# Tuning an antibody Fv against glycine cleavage system H protein

The surface this antibody covers on bacterial glycine cleavage system H protein is built mostly from strands, with a helical stretch and a few loop residues alongside. It mixes acidic side chains with hydrophobic ones, and one of the loops carries a lysine.

Target sequence: MSEVPQNRNYLSSHEWAMPEDDHIVVGITEFAASELGELVYIELPEIGSEVHFDQQFGEIESVKAVSALNSPINGTVVEINSALVESQEAISETPYDDGWMMKIKPAEDSGMDNLLSPQDYESQLSE

Starting Fv: VH: QVQLVQSGAEVKKPGASVKVSCKAFGYTFTKYSIHWVRQAPGQGLEWVGWIQPARGKTNYAQKFQGRVTMTRDTSISTAYMELSRLRSDDTAVYYCARAEMFGTHLGIWGQGTMVTVSS VL: DIQMTQSPSSVSASVGDRVTIACRASESIGNDLNWYQQRPGKAPQLLIYAASNLQSGVPSRFSGSGSGTDFTLTINSLQPEDFATYYCQQILITPFTFGGGTKLEIK

In silico complex, binder last:
Amino acid sequence: MSEVPQNRNYLSSHEWAMPEDDHIVVGITEFAASELGELVYIELPEIGSEVHFDQQFGEIESVKAVSALNSPINGTVVEINSALVESQEAISETPYDDGWMMKIKPAEDSGMDNLLSPQDYESQLSE
Amino acid sequence: QVQLVQSGAEVKKPGASVKVSCKAFGYTFTKYSIHWVRQAPGQGLEWVGWIQPARGKTNYAQKFQGRVTMTRDTSISTAYMELSRLRSDDTAVYYCARAEMFGTHLGIWGQGTMVTVSS
Amino acid sequence: DIQMTQSPSSVSASVGDRVTIACRASESIGNDLNWYQQRPGKAPQLLIYAASNLQSGVPSRFSGSGSGTDFTLTINSLQPEDFATYYCQQILITPFTFGGGTKLEIK
Repeated sequence: MSEVPQNRNYLSSHEWAMPEDDHIVVGITEFAASELGELVYIELPEIGSEVHFDQQFGEIESVKAVSALNSPINGTVVEINSALVESQEAISETPYDDGWMMKIKPAEDSGMDNLLSPQDYESQLSE
Repeated sequence: QVQLVQSGAEVKKPGASVKVSCKAFGYTFTKYSIHWVRQAPGQGLEWVGWIQPARGKTNYAQKFQGRVTMTRDTSISTAYMELSRLRSDDTAVYYCARAEMFGTHLGIWGQGTMVTVSS
Repeated sequence: DIQMTQSPSSVSASVGDRVTIACRASESIGNDLNWYQQRPGKAPQLLIYAASNLQSGVPSRFSGSGSGTDFTLTINSLQPEDFATYYCQQILITPFTFGGGTKLEIK
């Protein structure tokens, strides 16, 4: 398993939030993708919908499990990675790059300050 | 404190049905799958299936397909397993267990529910 | 279905001993293997996931190794509370089958 990226922050449930210009990009970690195994389905929110810190925004399914996807921040969905609806391979192969899931315009109280640093998230993985 | 609390012991006759409940405490019920595992007296563990409570999706071991139904009520954070057309070899302790986020390893277990099927 | 075979079915040992329990899968499962401990009259408890990762709160005297088809649980310096039954479980594909168990008894 590769080192945890240092340019983003994490929920303990393995979603990441990366600032990009005036938006925040959201996905799941390599650890989460590896735990799921072969992916078969993802449900992403509609553009314009609101997402809330630590609440479900979507769902991901593999051959062996189904899991909720939880938003790392409060905000409004401005973009989704619609390619993932057709094929989920990018989540497994490049979870921190092409595997991004949604882009959020953060609310004033986004919750970014409540996220784990890369170091704290990496410590969680060893325990 | 995270825990799973199951319904009490049941005594049933062959051909009846049983419905075991599993109430979750201390965590967001819809974020984690619940697995059901049974253990006949003096025997090993046998996987029955799982349910993911958010949308109620399920996966059953083929052995139980057609006789088992797993449901949930998200308003009271409770999962259910119903087993129909009971026979004596269904006598077992039935456990619910919570899978870890994104994983399938079972870190939190209920106390078990004894189901006895006898004529 | 993937069959999981544990050996031995039982073992007697003394406090302080080192014990090794084996688990074999009928086909390769990579590292998709969990180990559980079950004390008499109690629910199982997770010890090891992904073949070698120690669950939080589990003593370091427990360790897991192996990949593919052959897996081992090792207990170093047995303690009184370690006398229990141990199960492996494959989690590659449903049904997530368990091994038949290994009962560890006090000598």

All structures and binding effects described here are computed by a structure prediction model, and none is measured at the bench. Antibody residues are always marked heavy or light, and all others belong to the target. Numbering runs sequentially along each chain, not by an antibody scheme. Each round is built on and compared with the reference, the best design so far.

## Round 1: heavy Ser33 to Tyr

Heavy Ser33, in CDR-H1, only grazes Val66. With Tyr in its place, predicted affinity falls sharply. The variant has no reliable pose, so the reason is an inference: a large ring probably does not fit here.

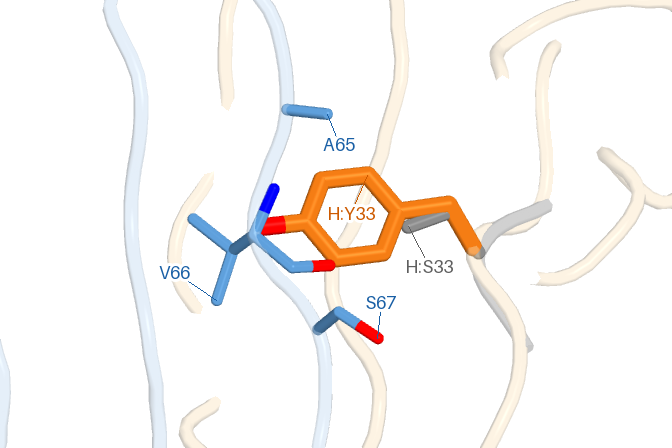
Heavy Ser33 to Tyr, overlaid on the earlier pose, with the old side chain gray, the new one orange and target Ala65, Val66 and Ser67 blue. Each close-up shows one of several predicted models, with close polar atoms joined by dashes; the text follows the consensus of the predictions, so the two can differ.

## Round 2: heavy Phe102 to Leu, light Asp32 to Ala, light Tyr49 to Trp

Heavy Phe102, in CDR-H3, nestles among His14, Ile28, Ala32, Leu36, Ile60, Ser67 and Leu69. Light Asp32, in CDR-L1, forms a salt bridge with Lys64, and light Tyr49, in the framework, brushes Leu125.

The predicted effect is strongly negative, and no dependable complex emerges. Losing the aromatic ring or the charge pair could explain it, but the substitutions cannot be separated.

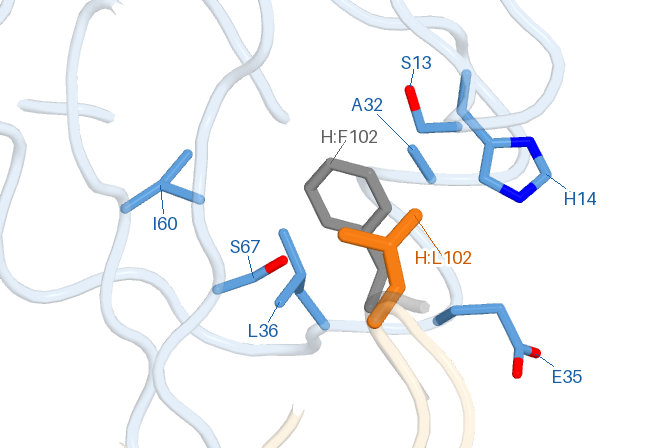
Heavy Phe102 to Leu, with target residues including His14, Ala32, Leu36 and Ile60.

## Round 3: heavy Met101 to Ile

Heavy Met101, in CDR-H3, rests against Ser13 and His14. The Ile variant is predicted to bind better and becomes the reference.

Ile keeps only the Ser13 contact, while heavy Trp50 stops packing against Lys64 and heavy Phe102 loses Ile28. These contacts do not explain the gain, though a less flexible, branched side chain may steady the loop.

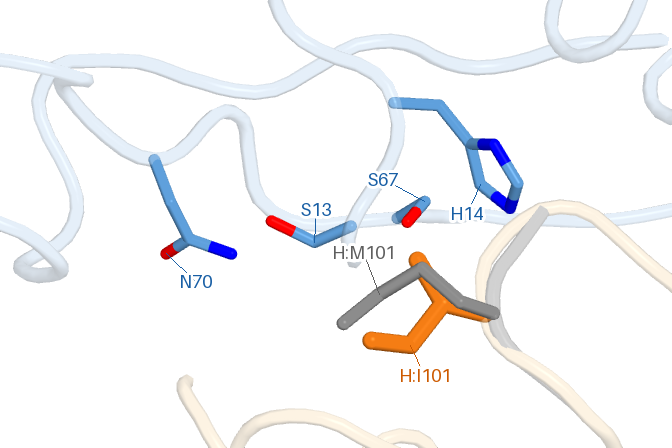
Heavy Met101 to Ile, beside target Ser13, His14, Ser67 and Asn70.

## Round 4: heavy Phe102 to Asn, light Leu92 to Trp, light Thr94 to Glu

Heavy Phe102 occupies the largely hydrophobic patch around Leu36, Ile60 and Leu69. In CDR-L3, light Leu92 skims Val63 and Lys64, and light Thr94 has no consistent partner.

Predicted affinity decreases steeply, leaving the pose uncertain. Polar Asn seems a poor match for that patch, although either light substitution could contribute.

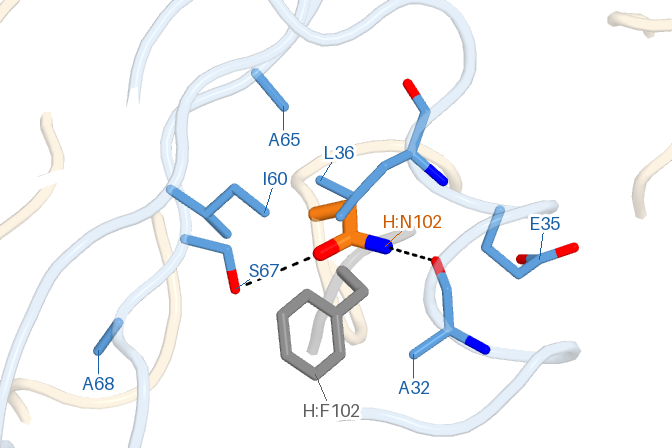
Heavy Phe102 to Asn, near target Ala32, Leu36, Ile60 and Ser67.

## Round 5: heavy Lys31 to His, heavy Gln52 to Met, heavy Phe102 to Asn

Heavy Lys31 (CDR-H1) pairs with Asp54, heavy Gln52 (CDR-H2) lightly contacts Val66, and heavy Phe102 sits in its patch.

This variant is predicted to bind far worse and cannot be placed with confidence. Replacement of heavy Phe102 is the common thread with rounds 2 and 4, which makes it the leading suspect without isolating it.

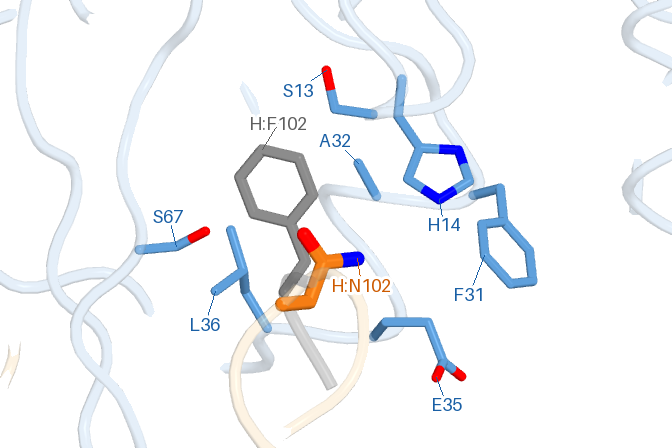
Heavy Phe102 to Asn, shown with target His14, Phe31, Ala32 and Leu36.

## Round 6: light Asp32 to Glu

Light Asp32 makes the salt bridge to Lys64. Lengthening it to Glu leaves predicted affinity about level, so the reference stays. The bridge persists, suggesting that either acid can reach the lysine.

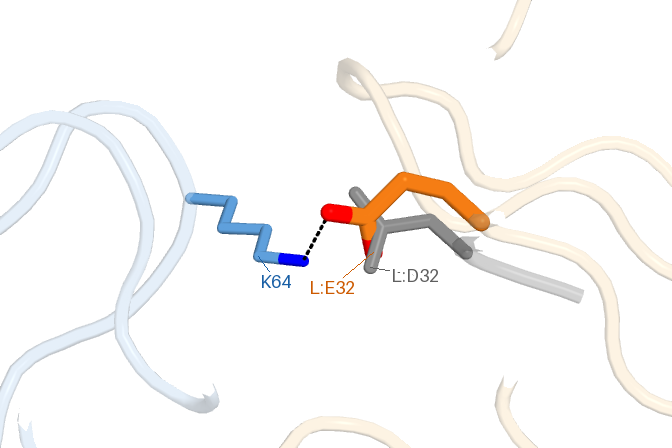
Light Asp32 to Glu, next to target Lys64.

## Round 7: heavy Arg55 to Thr, light Thr94 to Ile, light Phe96 to Gly

Heavy Arg55, in CDR-H2, forms salt bridges with Glu43 and Glu59. Light Thr94 has no stable contact, and light Phe96, also in CDR-L3, leans on Lys64.

Predicted affinity falls a long way. Heavy Thr55 merely brushes Gln56 and Glu59, light Gly96 loses touch with the target, and light Ile94 now lies against Lys64. That new packing probably cannot repay the lost salt bridges and the space left by Gly.

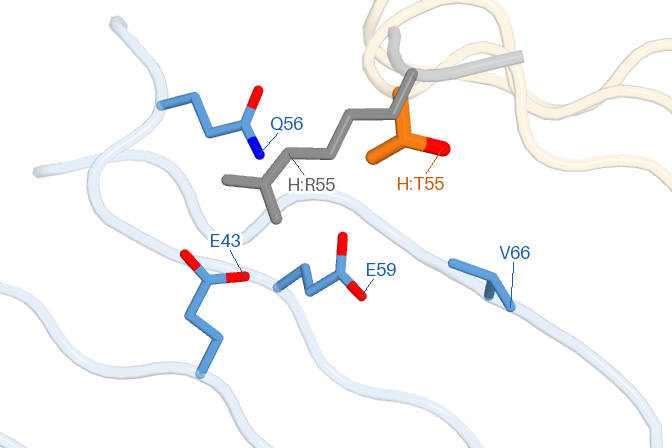
Heavy Arg55 to Thr, with target Glu43, Gln56, Glu59 and Val66.

## Round 8: light Phe96 to Leu

The ring of light Phe96 lies against Lys64. With Leu there, predicted affinity rises, and the substitution joins heavy Ile101 in the reference.

Leu itself hardly reaches Lys64, but light Thr94 now packs against that lysine, light Ile93 meets Val63, and heavy His105 hydrogen-bonds to Glu35. A smaller side chain that is still hydrophobic may let the neighbouring residues settle closer to the target.

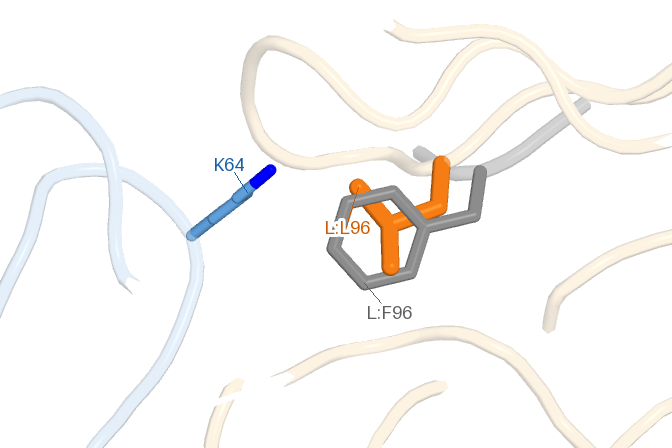
Light Phe96 to Leu, beside target Lys64.

## Round 9: heavy Ser33 to Pro

Heavy Ser33 still makes only glancing contact with Val66. The predicted effect of Pro is negative.

Pro grazes Val66 too, but CDR-H3 changes its hydrogen bonding: the backbone of heavy Ile101 gains a bond to Ser67, while heavy Phe102 loses the backbone-to-backbone bond it makes with Leu36 in the reference. Taken with Tyr, this suggests that the site tolerates neither bulk nor a constrained backbone well.

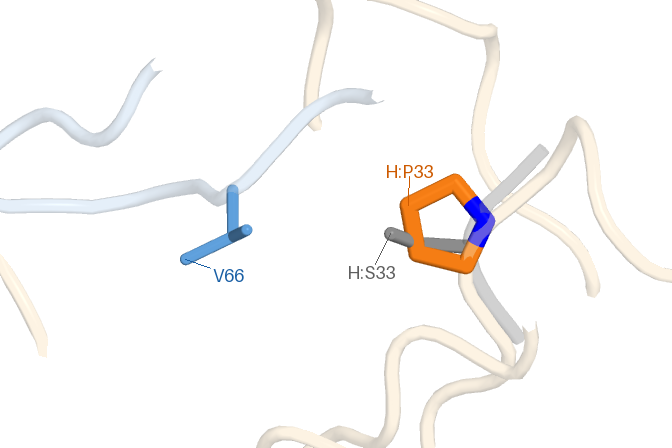
Heavy Ser33 to Pro, next to target Val66.

## Round 10: heavy Ala54 to Ser

Heavy Ala54, in CDR-H2, just reaches Gln56 and Ala68. Predicted affinity is essentially unchanged, and the reference keeps Ala. Ser makes the same faint contacts, so its hydroxyl apparently adds little.

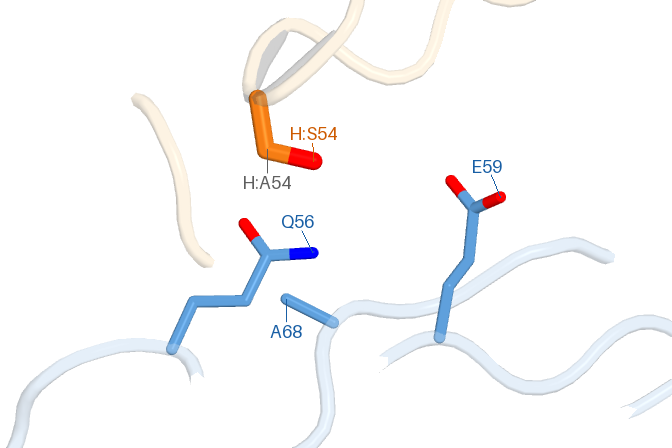
Heavy Ala54 to Ser, with target Gln56, Glu59 and Ala68.

## Round 11: heavy Gly103 to Tyr

Heavy Gly103, in CDR-H3, has marginal contact with Glu35. The Tyr variant is predicted to bind much worse, with no trustworthy pose. The loop may need glycine's small size or backbone freedom to seat the adjacent heavy Phe102.

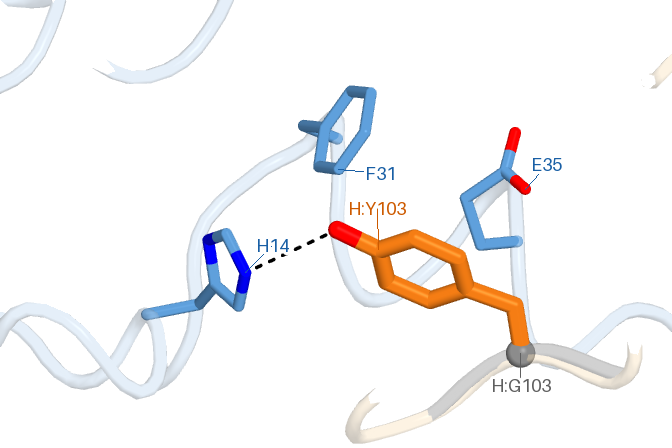
Heavy Gly103 to Tyr, near target His14, Phe31 and Glu35.

## Round 12: heavy Ser33 to Asp, heavy Phe102 to Thr, light Leu92 to Met

Heavy Ser33 skims Val66, and light Leu92 skims Val63 and Lys64. Heavy Phe102 supplies its broad packing and the backbone bond to Leu36.

Predicted affinity decreases greatly, and the binding mode is unresolved. Thr is probably too small to stand in for the ring, but heavy Ser33 is sensitive by itself, so the cause may be shared.

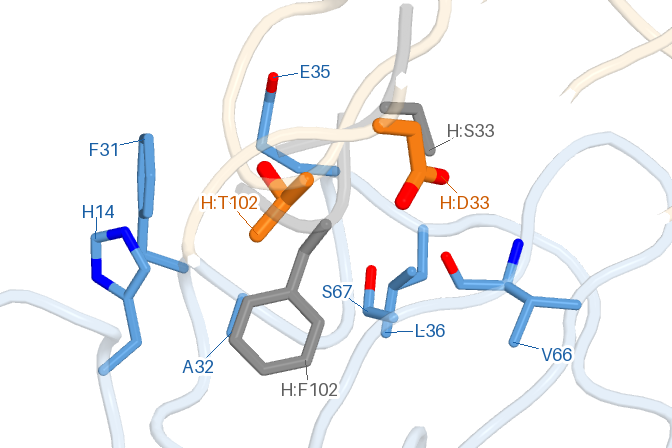
Heavy Phe102 to Thr and heavy Ser33 to Asp, with target residues including His14, Leu36, Val66 and Ser67.

## Round 13: heavy Ala54 to Ser, light Gly30 to Asp, light Ile91 to Val

Heavy Ala54 borders Gln56 and Ala68, light Gly30 (CDR-L1) has no regular partner, and light Ile91 (CDR-L3) hydrogen-bonds to Lys64 through its backbone.

The predicted effect is roughly neutral, and nothing is carried forward. Contacts at these sites stay the same, as seems reasonable for peripheral positions and a main-chain bond. Elsewhere, heavy His105 loses its bond to Glu35.

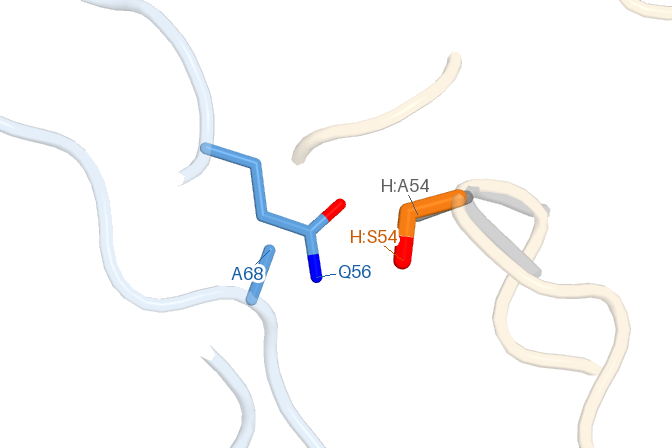
Heavy Ala54 to Ser, beside target Gln56 and Ala68.

## Round 14: heavy Lys31 to Gly, light Ile91 to Thr, light Thr94 to Leu

Heavy Lys31 bridges to Asp54, while Lys64 is held by the backbone of light Ile91 and packing from light Thr94. Predicted affinity falls.

Both light positions keep their Lys64 contacts, but heavy Gly31 no longer engages the target. Light Ile93 also loses Val63, while light Tyr49 picks up Phe31. The missing salt bridge is a plausible cause, as is looser packing by CDR-L3.

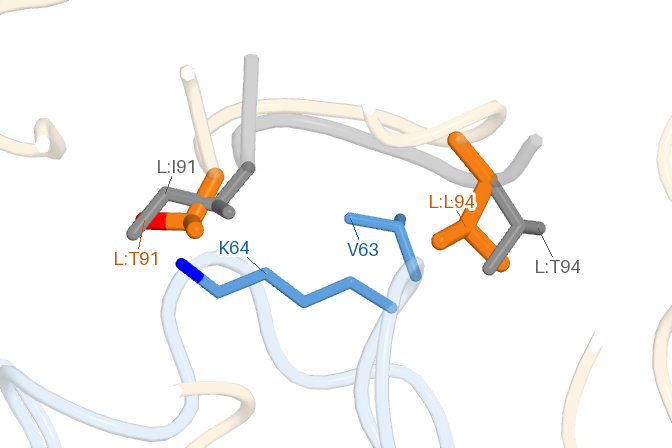
Light Thr94 to Leu and light Ile91 to Thr, with target Val63 and Lys64.

## Round 15: heavy Ala54 to Ser, heavy His105 to Asn, light Asp32 to Glu

Heavy Ala54 brushes Gln56 and Ala68, heavy His105 (CDR-H3) hydrogen-bonds to Glu35, and light Asp32 pairs with Lys64. Predicted affinity increases, and all three substitutions enter the reference.

Heavy Ser54 and light Glu32 keep the earlier contacts, while heavy Asn105 only grazes Glu35, so the contacts offer no clear explanation. The Ser and Glu substitutions are each about neutral alone, which points to Asn or to a combined effect, but Asn is never tested by itself.

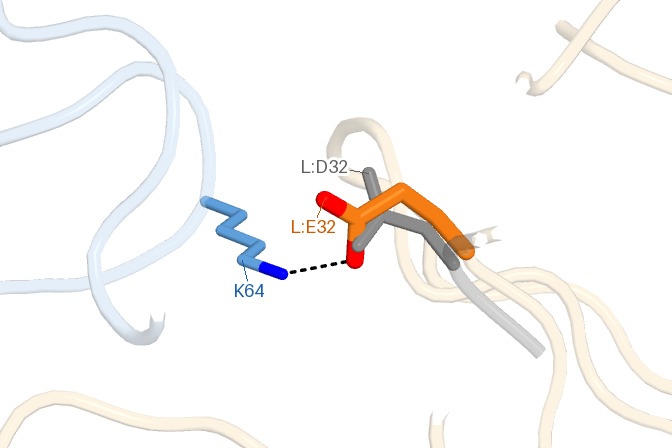
Light Asp32 to Glu, shown with target Lys64.

## The resulting design

The round 15 design is the best overall and is predicted to bind far better than the start. It carries heavy Ser54, heavy Ile101, heavy Asn105, light Glu32 and light Leu96, and its interface is modelled with confidence.

Final Fv: VH: QVQLVQSGAEVKKPGASVKVSCKAFGYTFTKYSIHWVRQAPGQGLEWVGWIQPSRGKTNYAQKFQGRVTMTRDTSISTAYMELSRLRSDDTAVYYCARAEIFGTNLGIWGQGTMVTVSS VL: DIQMTQSPSSVSASVGDRVTIACRASESIGNELNWYQQRPGKAPQLLIYAASNLQSGVPSRFSGSGSGTDFTLTINSLQPEDFATYYCQQILITPLTFGGGTKLEIK

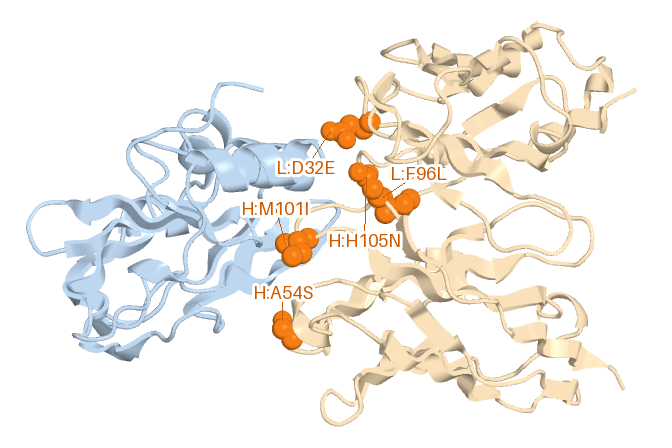
The whole final complex, with the target pale blue, the binder pale orange and side chains that differ from the start as orange spheres.

## What this target wants from a binder

The predictions favor an aromatic ring at heavy 102, against Ala32, Leu36, Ile60 and Leu69. Every variant lacking that Phe is predicted to bind far worse, although each has other substitutions too. Beside it, they favor Ile over Met at heavy 101 and keeping Gly at heavy 103.

The favored designs also match the target's charges: heavy Lys31 faces Asp54, heavy Arg55 faces Glu43 and Glu59, and heavy Lys57 faces Glu59 and Glu61. Lys64 takes either acid at light 32, along with hydrogen bonds from heavy Trp50 and the backbone of light 91. Heavy Trp50 and heavy Lys57 are never varied, so their importance rests on modelled contacts alone. Near Lys64, the predictions prefer medium-sized Leu to Phe at light 96.

They argue against bulk at heavy 33 or heavy 103, Pro at heavy 33, and combinations that remove the heavy Phe102 ring or a salt bridge.